# Fitting a helical minibinder to a thioredoxin domain

The site on this thioredoxin domain-containing protein from Psychroflexus posed a mixed chemical problem. Exposed aromatic rings lay among charged side chains and loops with accessible backbone, so a binder had to cover the rings without stranding polar groups. The binding outcomes here are computer predictions drawn from modelled structures, and nothing was measured.

Target sequence: MDYDEFKPMLQAKDEQTLYVFNFWATWCKPCVEELPYFEKINQRYDNVEVTFVSLDFSTKLNELVIPFANKYKLVSNILLLDDTRSFYWIPDVDENWSGAIPATLIFSKNERAFFEKAFTFEELESEIKNRLP

Starting 76-residue minibinder: NNLRRIIRAYVINIKTAAEAIREYGDSIDEEVDAVLEEAESVVEALENGEGDEESLLEKVEKLLVEMMELYYEAVQ

Predicted starting complex, target first:
């Protein structure tokens, strides 16, 4: 999908859900190492919705990204964002984002935080718990 | 100022992809090293205030595509 299709998903759909968007790619080892932590959050908290946004080429969805997700037993939402207008869409996601991955957007109707870092599980869980609706 | 941060982030992502390739062996190390050398020349130009920032951005965008293609070849 391109960014015009993706951008509407960055809106809180209800007041009871905390949304977590994790930007990753198969070539990003620190991203891959933290994927299980996000899965654990999604399993532990019914009011958290995790979405993994892959920045791999869209042509690699079926041959690489999906098999990779199956290998790591990802059951959360998976999207592939492929848009060459990075100077436009990266700052539109968050003005402080440089475009480096891993990166994570956490939001609800009342909360918003952006992190350009790799998490330990404890760090991730702390940020989630502080922002639960 | 925003362009410079994005250019630096591309170089970080290029290096991250290069590290992933090396986990698959050394068969394309010369191609990986060539892309890394070009990425480093962009960082040097940026630090020295040399060149046009929009041109430097286009260069690192192409270099990231090149490195990602090398990665996809390595994992097949």
């Amino acid at each position: 999908m391109d960014y015009d299709e993706f951008k509407p998903m960055l809106q809180a759909k209800d007041e009871q859900t905390l949304y977590v968007f994790n930007f990753w790619a198969t070539w990003c080892k620190p991203c891959v190492e933290e994927l299980p932590y996000f899965e654990k959050i999604n399993q532990r908290y019914d009011n958290v919705e995790v979405t993994f946004v892959s920045l791999d080429f869209s042509t690699k969805l079926n041959e690489l990204v999906i098999p990779f997700a199956n290998k790591y037993k990802l059951v959360s939402n998976i999207l592939l964002l492929d848009d060459t207008r990075s100077f436009y869409w990266i700052p539109d996601v968050d003005e402080n984002w440089s475009g480096a991955i891993p990166a994570t957007l956490i939001f609800s109707k009342n909360e918003r935080a952006f992190f350009e870092k790799a998490f330990t599980f404890e760090e991730l869980e702390s940020e989630i718990k502080n922002r639960l609706p | 100022n925003n362009l410079r941060r994005i250019i630096r982030a591309y170089v970080i992502n290029i290096k991250t992809a290069a590290e992933a390739i090396r986990e698959y062996g050394d068969s394309i190390d010369e191609e990986v090293d060539a892309v890394l050398e070009e990425a480093e020349s962009v960082v040097e130009a940026l630090e020295n205030g040399e060149g046009d920032e929009e041109s430097l951005l286009e260069k690192v965008e192409k270099l990231l595509v090149e490195m990602m293609e090398l990665y996809y070849e390595a994992v097949q």

The binder's helix 1 ran across target Phe87, the Ser98–Ile101 loop and Trp27, while helix 3 covered target Asp56 and Phe57. Each variant was made from, and compared with, the baseline, the best binder so far.

## Helix 1 against the target loops

The first variant paired A9Q with V65I, and the predicted verdict was strongly destabilizing for binding. Binder Ala9 had lain against target Ser98, Gly99 and Ala100. With glutamine, the Gly99 contact went, as did binder Asn13's hydrogen bond to the target's Ile101 backbone and binder Thr16's contact with target Cys28. Binder Ile65 still met target Phe57. Crowding at position 9 seemed likely, though neither swap was isolated.

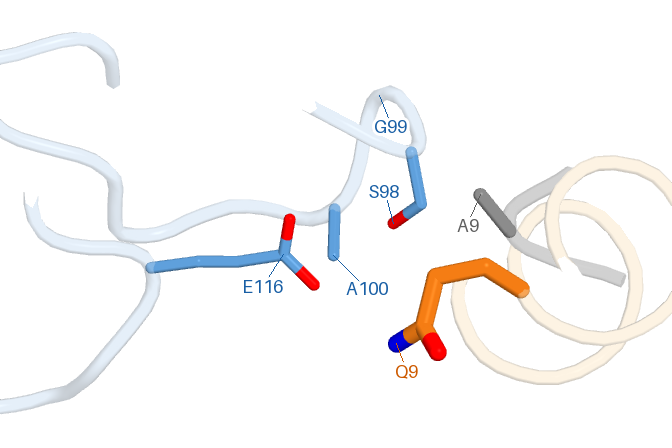
A9Q beside target Ser98, Gly99 and Ala100, with the old side chain gray, the new one orange and target residues blue. Only one of the repeated predictions is pictured each time, with dashes for its possible hydrogen bonds; the text goes by what most predictions agree on, which may be fewer bonds.

After T16D, the binder showed a loss in predicted affinity. Threonine had touched target Trp27 and Cys28, whereas aspartate kept only Trp27. A carboxylate probably suited this nonpolar spot less well than threonine's methyl group.

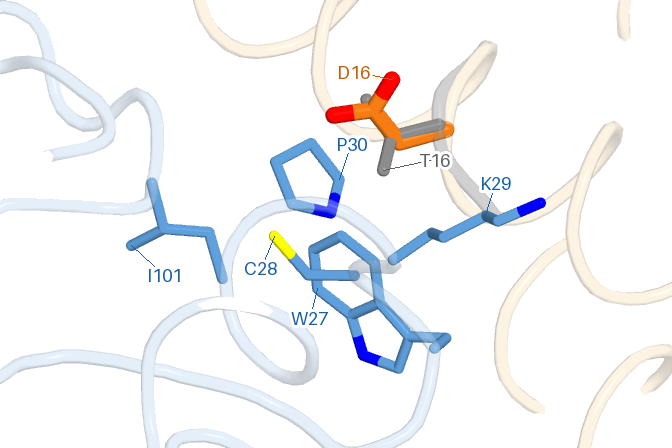
T16D near target Trp27, Cys28 and Lys29.

## Helix 3 and the interface margins

Consider V60A with V65A, which improved modelled binding and became the baseline. Binder position 60 had no lasting target contact either way, Ala65 only grazed target Phe57, and binder Tyr71 lost one hydrogen bond to target Thr26. These contacts did not explain the gain, although smaller side chains may have let helix 3 settle better.

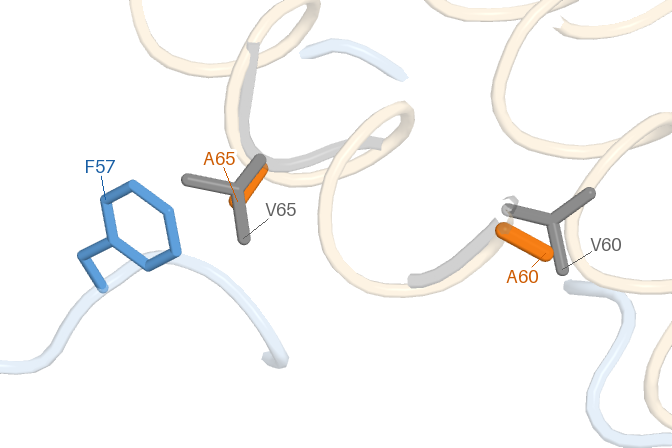
V65A and V60A, with target Phe57.

The bottom line on L3Q with R5Q was essentially unaffected predicted binding. Binder Gln3 still lay on target Phe87. Binder Arg5 had hydrogen-bonded to the backbone of target Glu95 and Asn96, and glutamine bonded to the neighbouring Trp97 backbone instead, perhaps an even trade. Neither swap was kept.

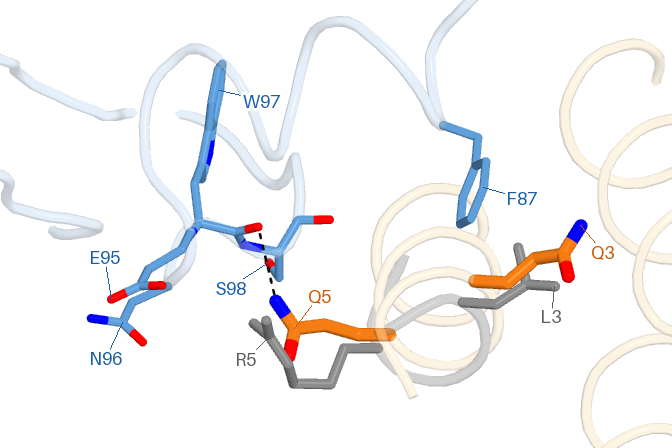
R5Q and L3Q, with target Phe87 and Glu95 through Ser98.

For Y71F with Q76K, the computed verdict was neutral, and the baseline stood. Binder Phe71 still covered target Thr26 and Trp27 without tyrosine's bond to the Thr26 backbone, suggesting that the hydroxyl was dispensable. At the binder's end, Lys76 gave up only a glancing contact with target Glu63.

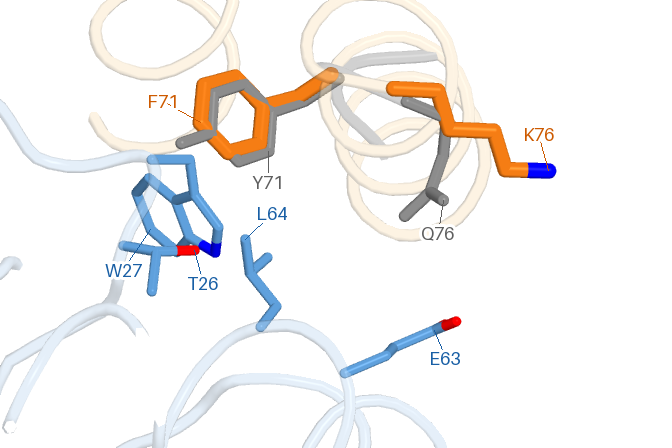
Y71F and Q76K, with target Thr26, Trp27, Glu63 and Leu64.

## Beside target Ser86

After N2Q and I6W, predicted affinity fell. Binder position 2 stayed peripheral, while Trp6 reached beyond target Phe87 to Pro91 and Ser98. However, binder Leu3 came off Phe87 and binder Glu61 lost its hydrogen bond to target Ser86. The bulky indole may have won its contacts by displacing its neighbours.

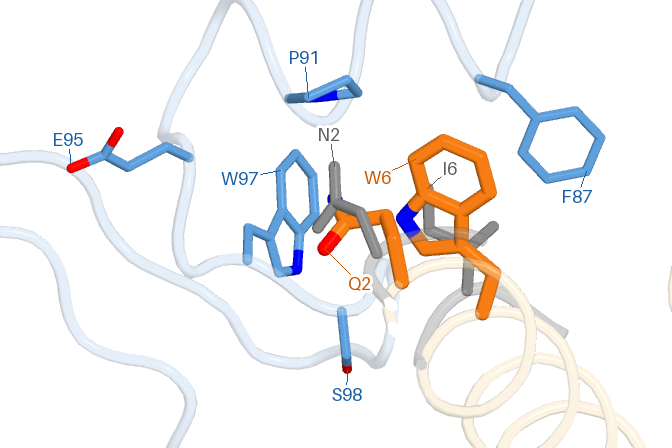
I6W and N2Q, with target Phe87, Pro91, Glu95 and Ser98.

Take E61A, which left modelled binding about the same and was not retained. It removed the binder glutamate's hydrogen bond to target Ser86. That bond apparently added little, as is common where water competes for polar groups.

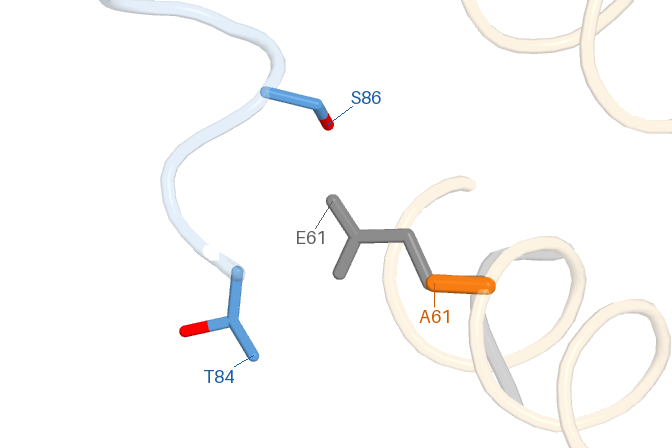
E61A beside target Thr84 and Ser86.

## Over target Trp27

The upshot of A17S was much poorer predicted binding. Serine met target Trp27 just as alanine had, so no lost contact accounted for the drop. More likely, a hydroxyl pressed against the ring shed its water without finding a hydrogen-bond partner.

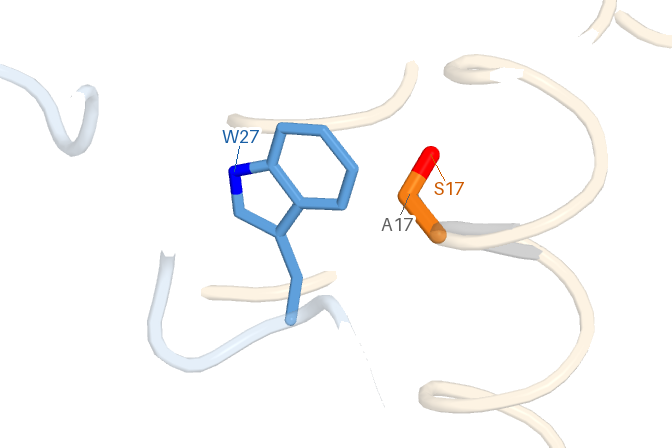
A17S against target Trp27.

The variant combining L3A, A17P and E23R was predicted to be severely destabilizing for binding. The original residues had engaged target Phe87, Trp27 and Lys29 respectively, the last through a salt bridge, but the variant could not be placed reliably. Proline could have distorted helix 1, and arginine could have repelled the lysine.

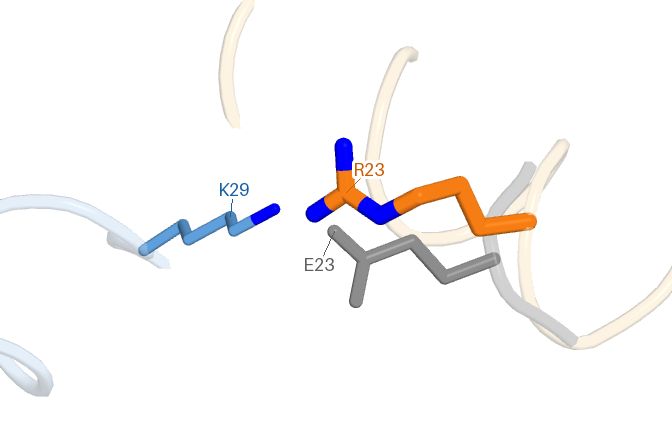
E23R, with target Lys29.

## The patches at target Phe87 and Phe57

After L3R, the binder gained predicted affinity, giving a new baseline. Arginine lay on target Phe87 as leucine had, and its charged tip can interact favourably with an aromatic face. Binder Asn2 now reached target Phe87 and Pro91, and binder Ile6 met target Ser86, which lost its hydrogen bond with binder Tyr10. The start of the helix seemed to have reseated.

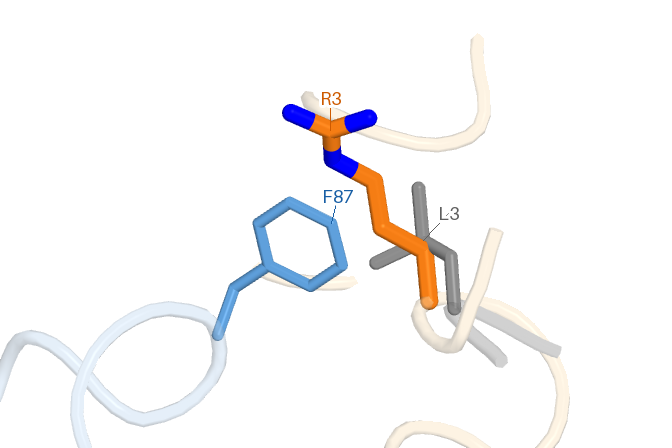
L3R against target Phe87.

Consider R3L, A20I and Y72I together, which greatly worsened modelled binding. The reversion gave up the new contacts of binder Asn2 and Ile6, while binder Ile20 reached target Lys29 as well as Trp27. Binder Tyr72 had hydrogen-bonded to target Asp56 and the Phe57 backbone, whereas isoleucine merely touched target Lys60 and Leu61. Losing that ring and its bonds plausibly added to the reversion's cost.

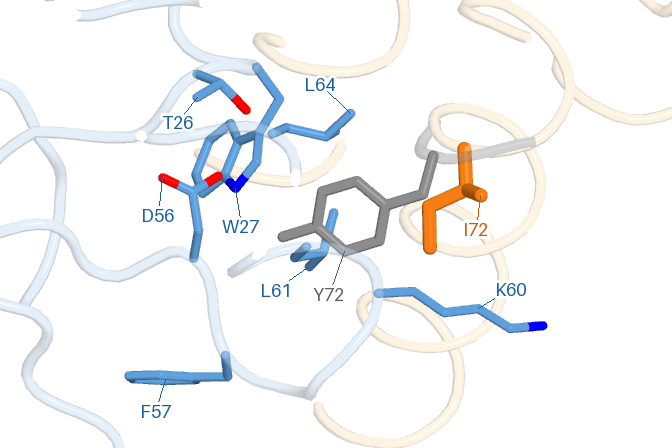
Y72I among target Asp56, Phe57, Lys60, Leu61 and Leu64.

A65P came down to poorer predicted binding. Both residues contacted target Phe57, but proline lacks the amide hydrogen a helix needs. Distortion of helix 3 might explain why the distant binder Asn2 and Ile6 also lost contacts.

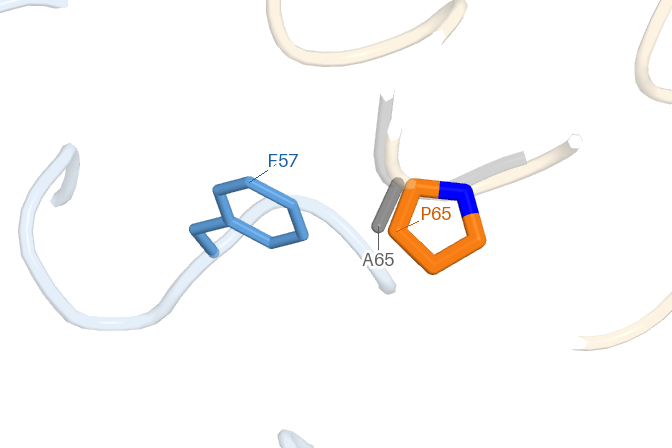
A65P beside target Phe57.

For N1W, R5Q and E69D, the computed verdict was strongly destabilizing for binding. Binder Trp1 took over target Phe87 and Pro91 from binder Asn2. Gln5 lost arginine's bonds to the target backbone, and the binder's shorter Asp69 scarcely reached target Phe57. R5Q had been tolerated in an earlier pair, which pointed tentatively to the other swaps.

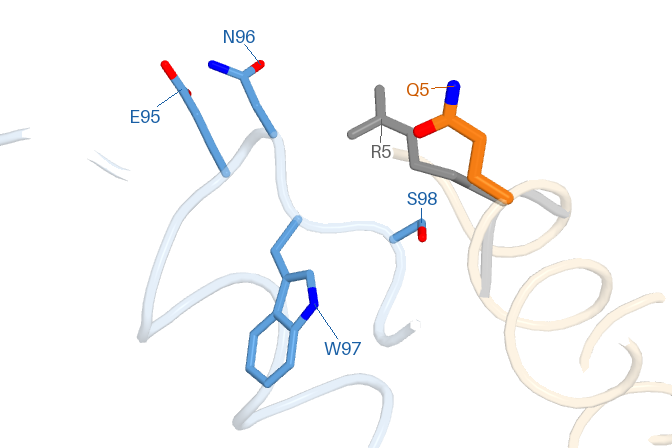
R5Q beside target Glu95, Asn96, Trp97 and Ser98.

After R3V, predicted affinity dropped below the baseline. Valine still touched target Phe87, but the binder's Asn2 and Ile6 contacts that had arrived with arginine disappeared. Simple hydrophobic contact with this ring apparently could not replace arginine.

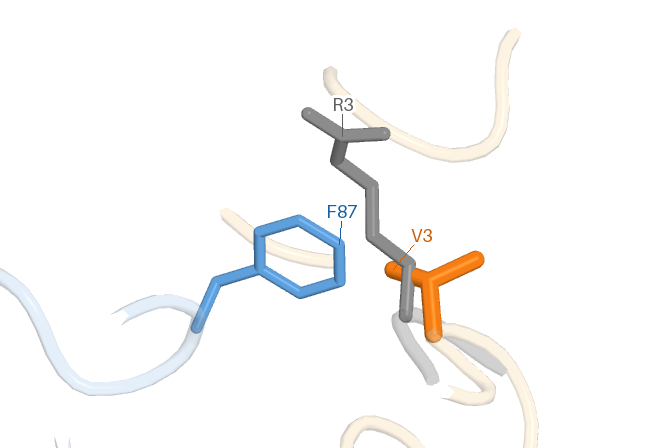
R3V against target Phe87.

Take A65F with Y71D, which sharply worsened modelled binding. No trustworthy placement emerged, so the explanation rested on chemistry. Phenylalanine may have crowded target Phe57 where alanine had fitted, while aspartate put a charge in place of the ring covering target Thr26 and Trp27.

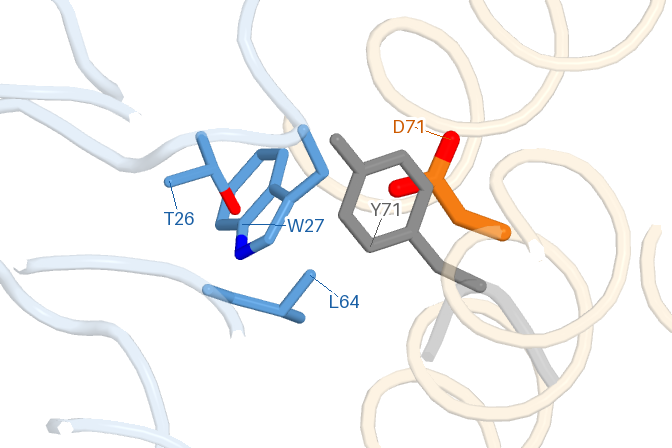
Y71D, with target Thr26, Trp27 and Leu64.

## The middle of helix 1 and the outer edges

The bottom line on A9G, Y10H and E58K was improved predicted binding, and all three entered the baseline. Binder Gly9 only brushed target Ser98 and Ala100, yet binder Ile12 gained contact with Ala100 and binder Arg5 with target Trp97, as though the helix had drawn closer. Binder His10 hydrogen-bonded to target Ser86, replacing tyrosine's packing against Ser86 and Ile90. Binder Lys58 made no persistent contact. No single swap could be credited.

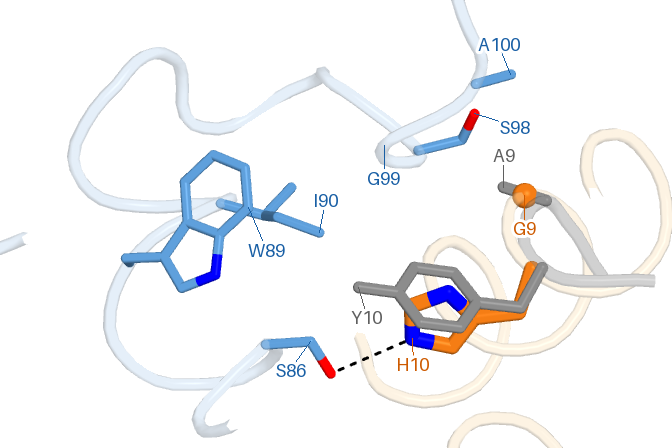
Y10H and A9G, with target Ser86, Ile90 and Ser98 through Ala100.

The N1Y variant was predicted to destabilize binding. Asparagine had stayed clear of the target, whereas tyrosine settled on its Phe87 and Pro91. Meanwhile binder Glu61 lost a bond to the target's Ser86 backbone, and binder Ala65 left target Phe57. The terminal ring may have shifted the binder at helix 3's expense.

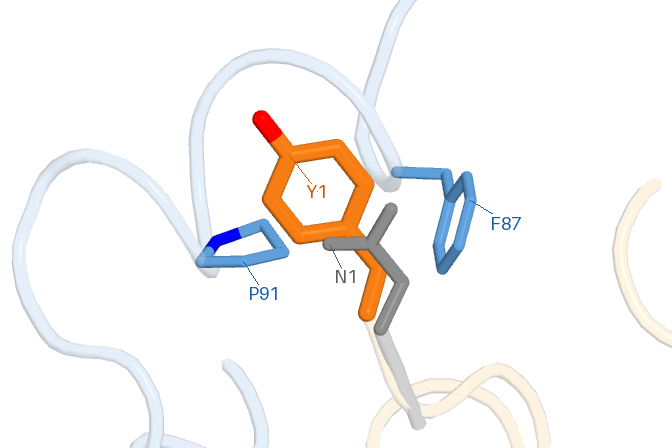
N1Y beside target Phe87 and Pro91.

After R5E, E69A and Y72F, predicted affinity was roughly level with the baseline, which stayed in place. Binder Glu5 lost the bonds to the target's Glu95 and Asn96 backbone, and binder Ala69 hardly reached target Phe57. Binder Phe72, lacking tyrosine's hydrogen bonds, lay against target Lys60, Glu63 and Leu64. Unless the swaps offset one another, those bonds mattered less than they appeared to.

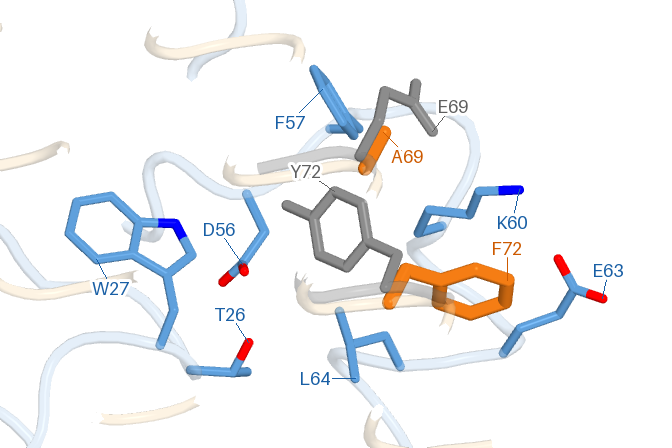
Y72F and E69A, with target Asp56, Phe57, Lys60, Glu63 and Leu64.

## The whole interface

The best design carried L3R, A9G, Y10H, E58K, V60A and V65A. It had a confidently modelled interface and was predicted to bind far better than the start.

Final sequence: NNRRRIIRGHVINIKTAAEAIREYGDSIDEEVDAVLEEAESVVEALENGEGDEESLLKKAEKLLAEMMELYYEAVQ

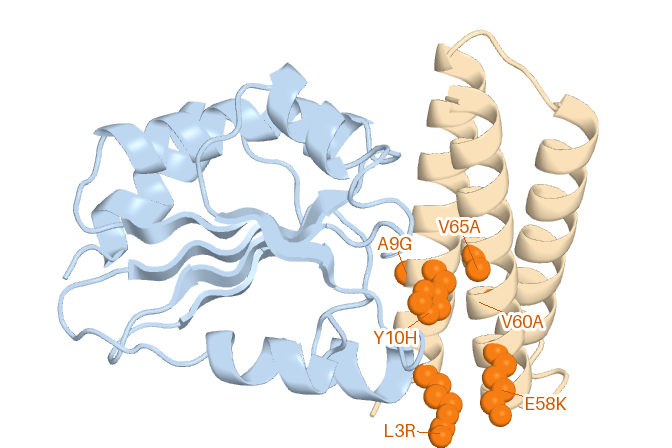
The final complex, with the target pale blue, the binder pale orange and side chains that differ from the start as orange spheres.

On helix 1, the predictions favoured a compact, largely nonpolar surface over target Trp27, with alanine at binder position 17 and threonine at 16. They preferred arginine at 3 against target Phe87, and probably a very small residue at 9, with glycine succeeding alongside histidine at 10. Binder Asn13 bonded to the target's Gly99 and Ile101 backbone, and binder Glu23 paired with target Lys29, though neither was tested alone.

On helix 3, the predictions leaned toward a small residue at 65 facing target Phe57 and aromatic rings at 71 and 72, whose hydroxyls seemed optional. They argued against added polarity over target Trp27, proline within either helix, extra bulk at binder positions 6 and 9, and aromatic residues at the binder's N terminus.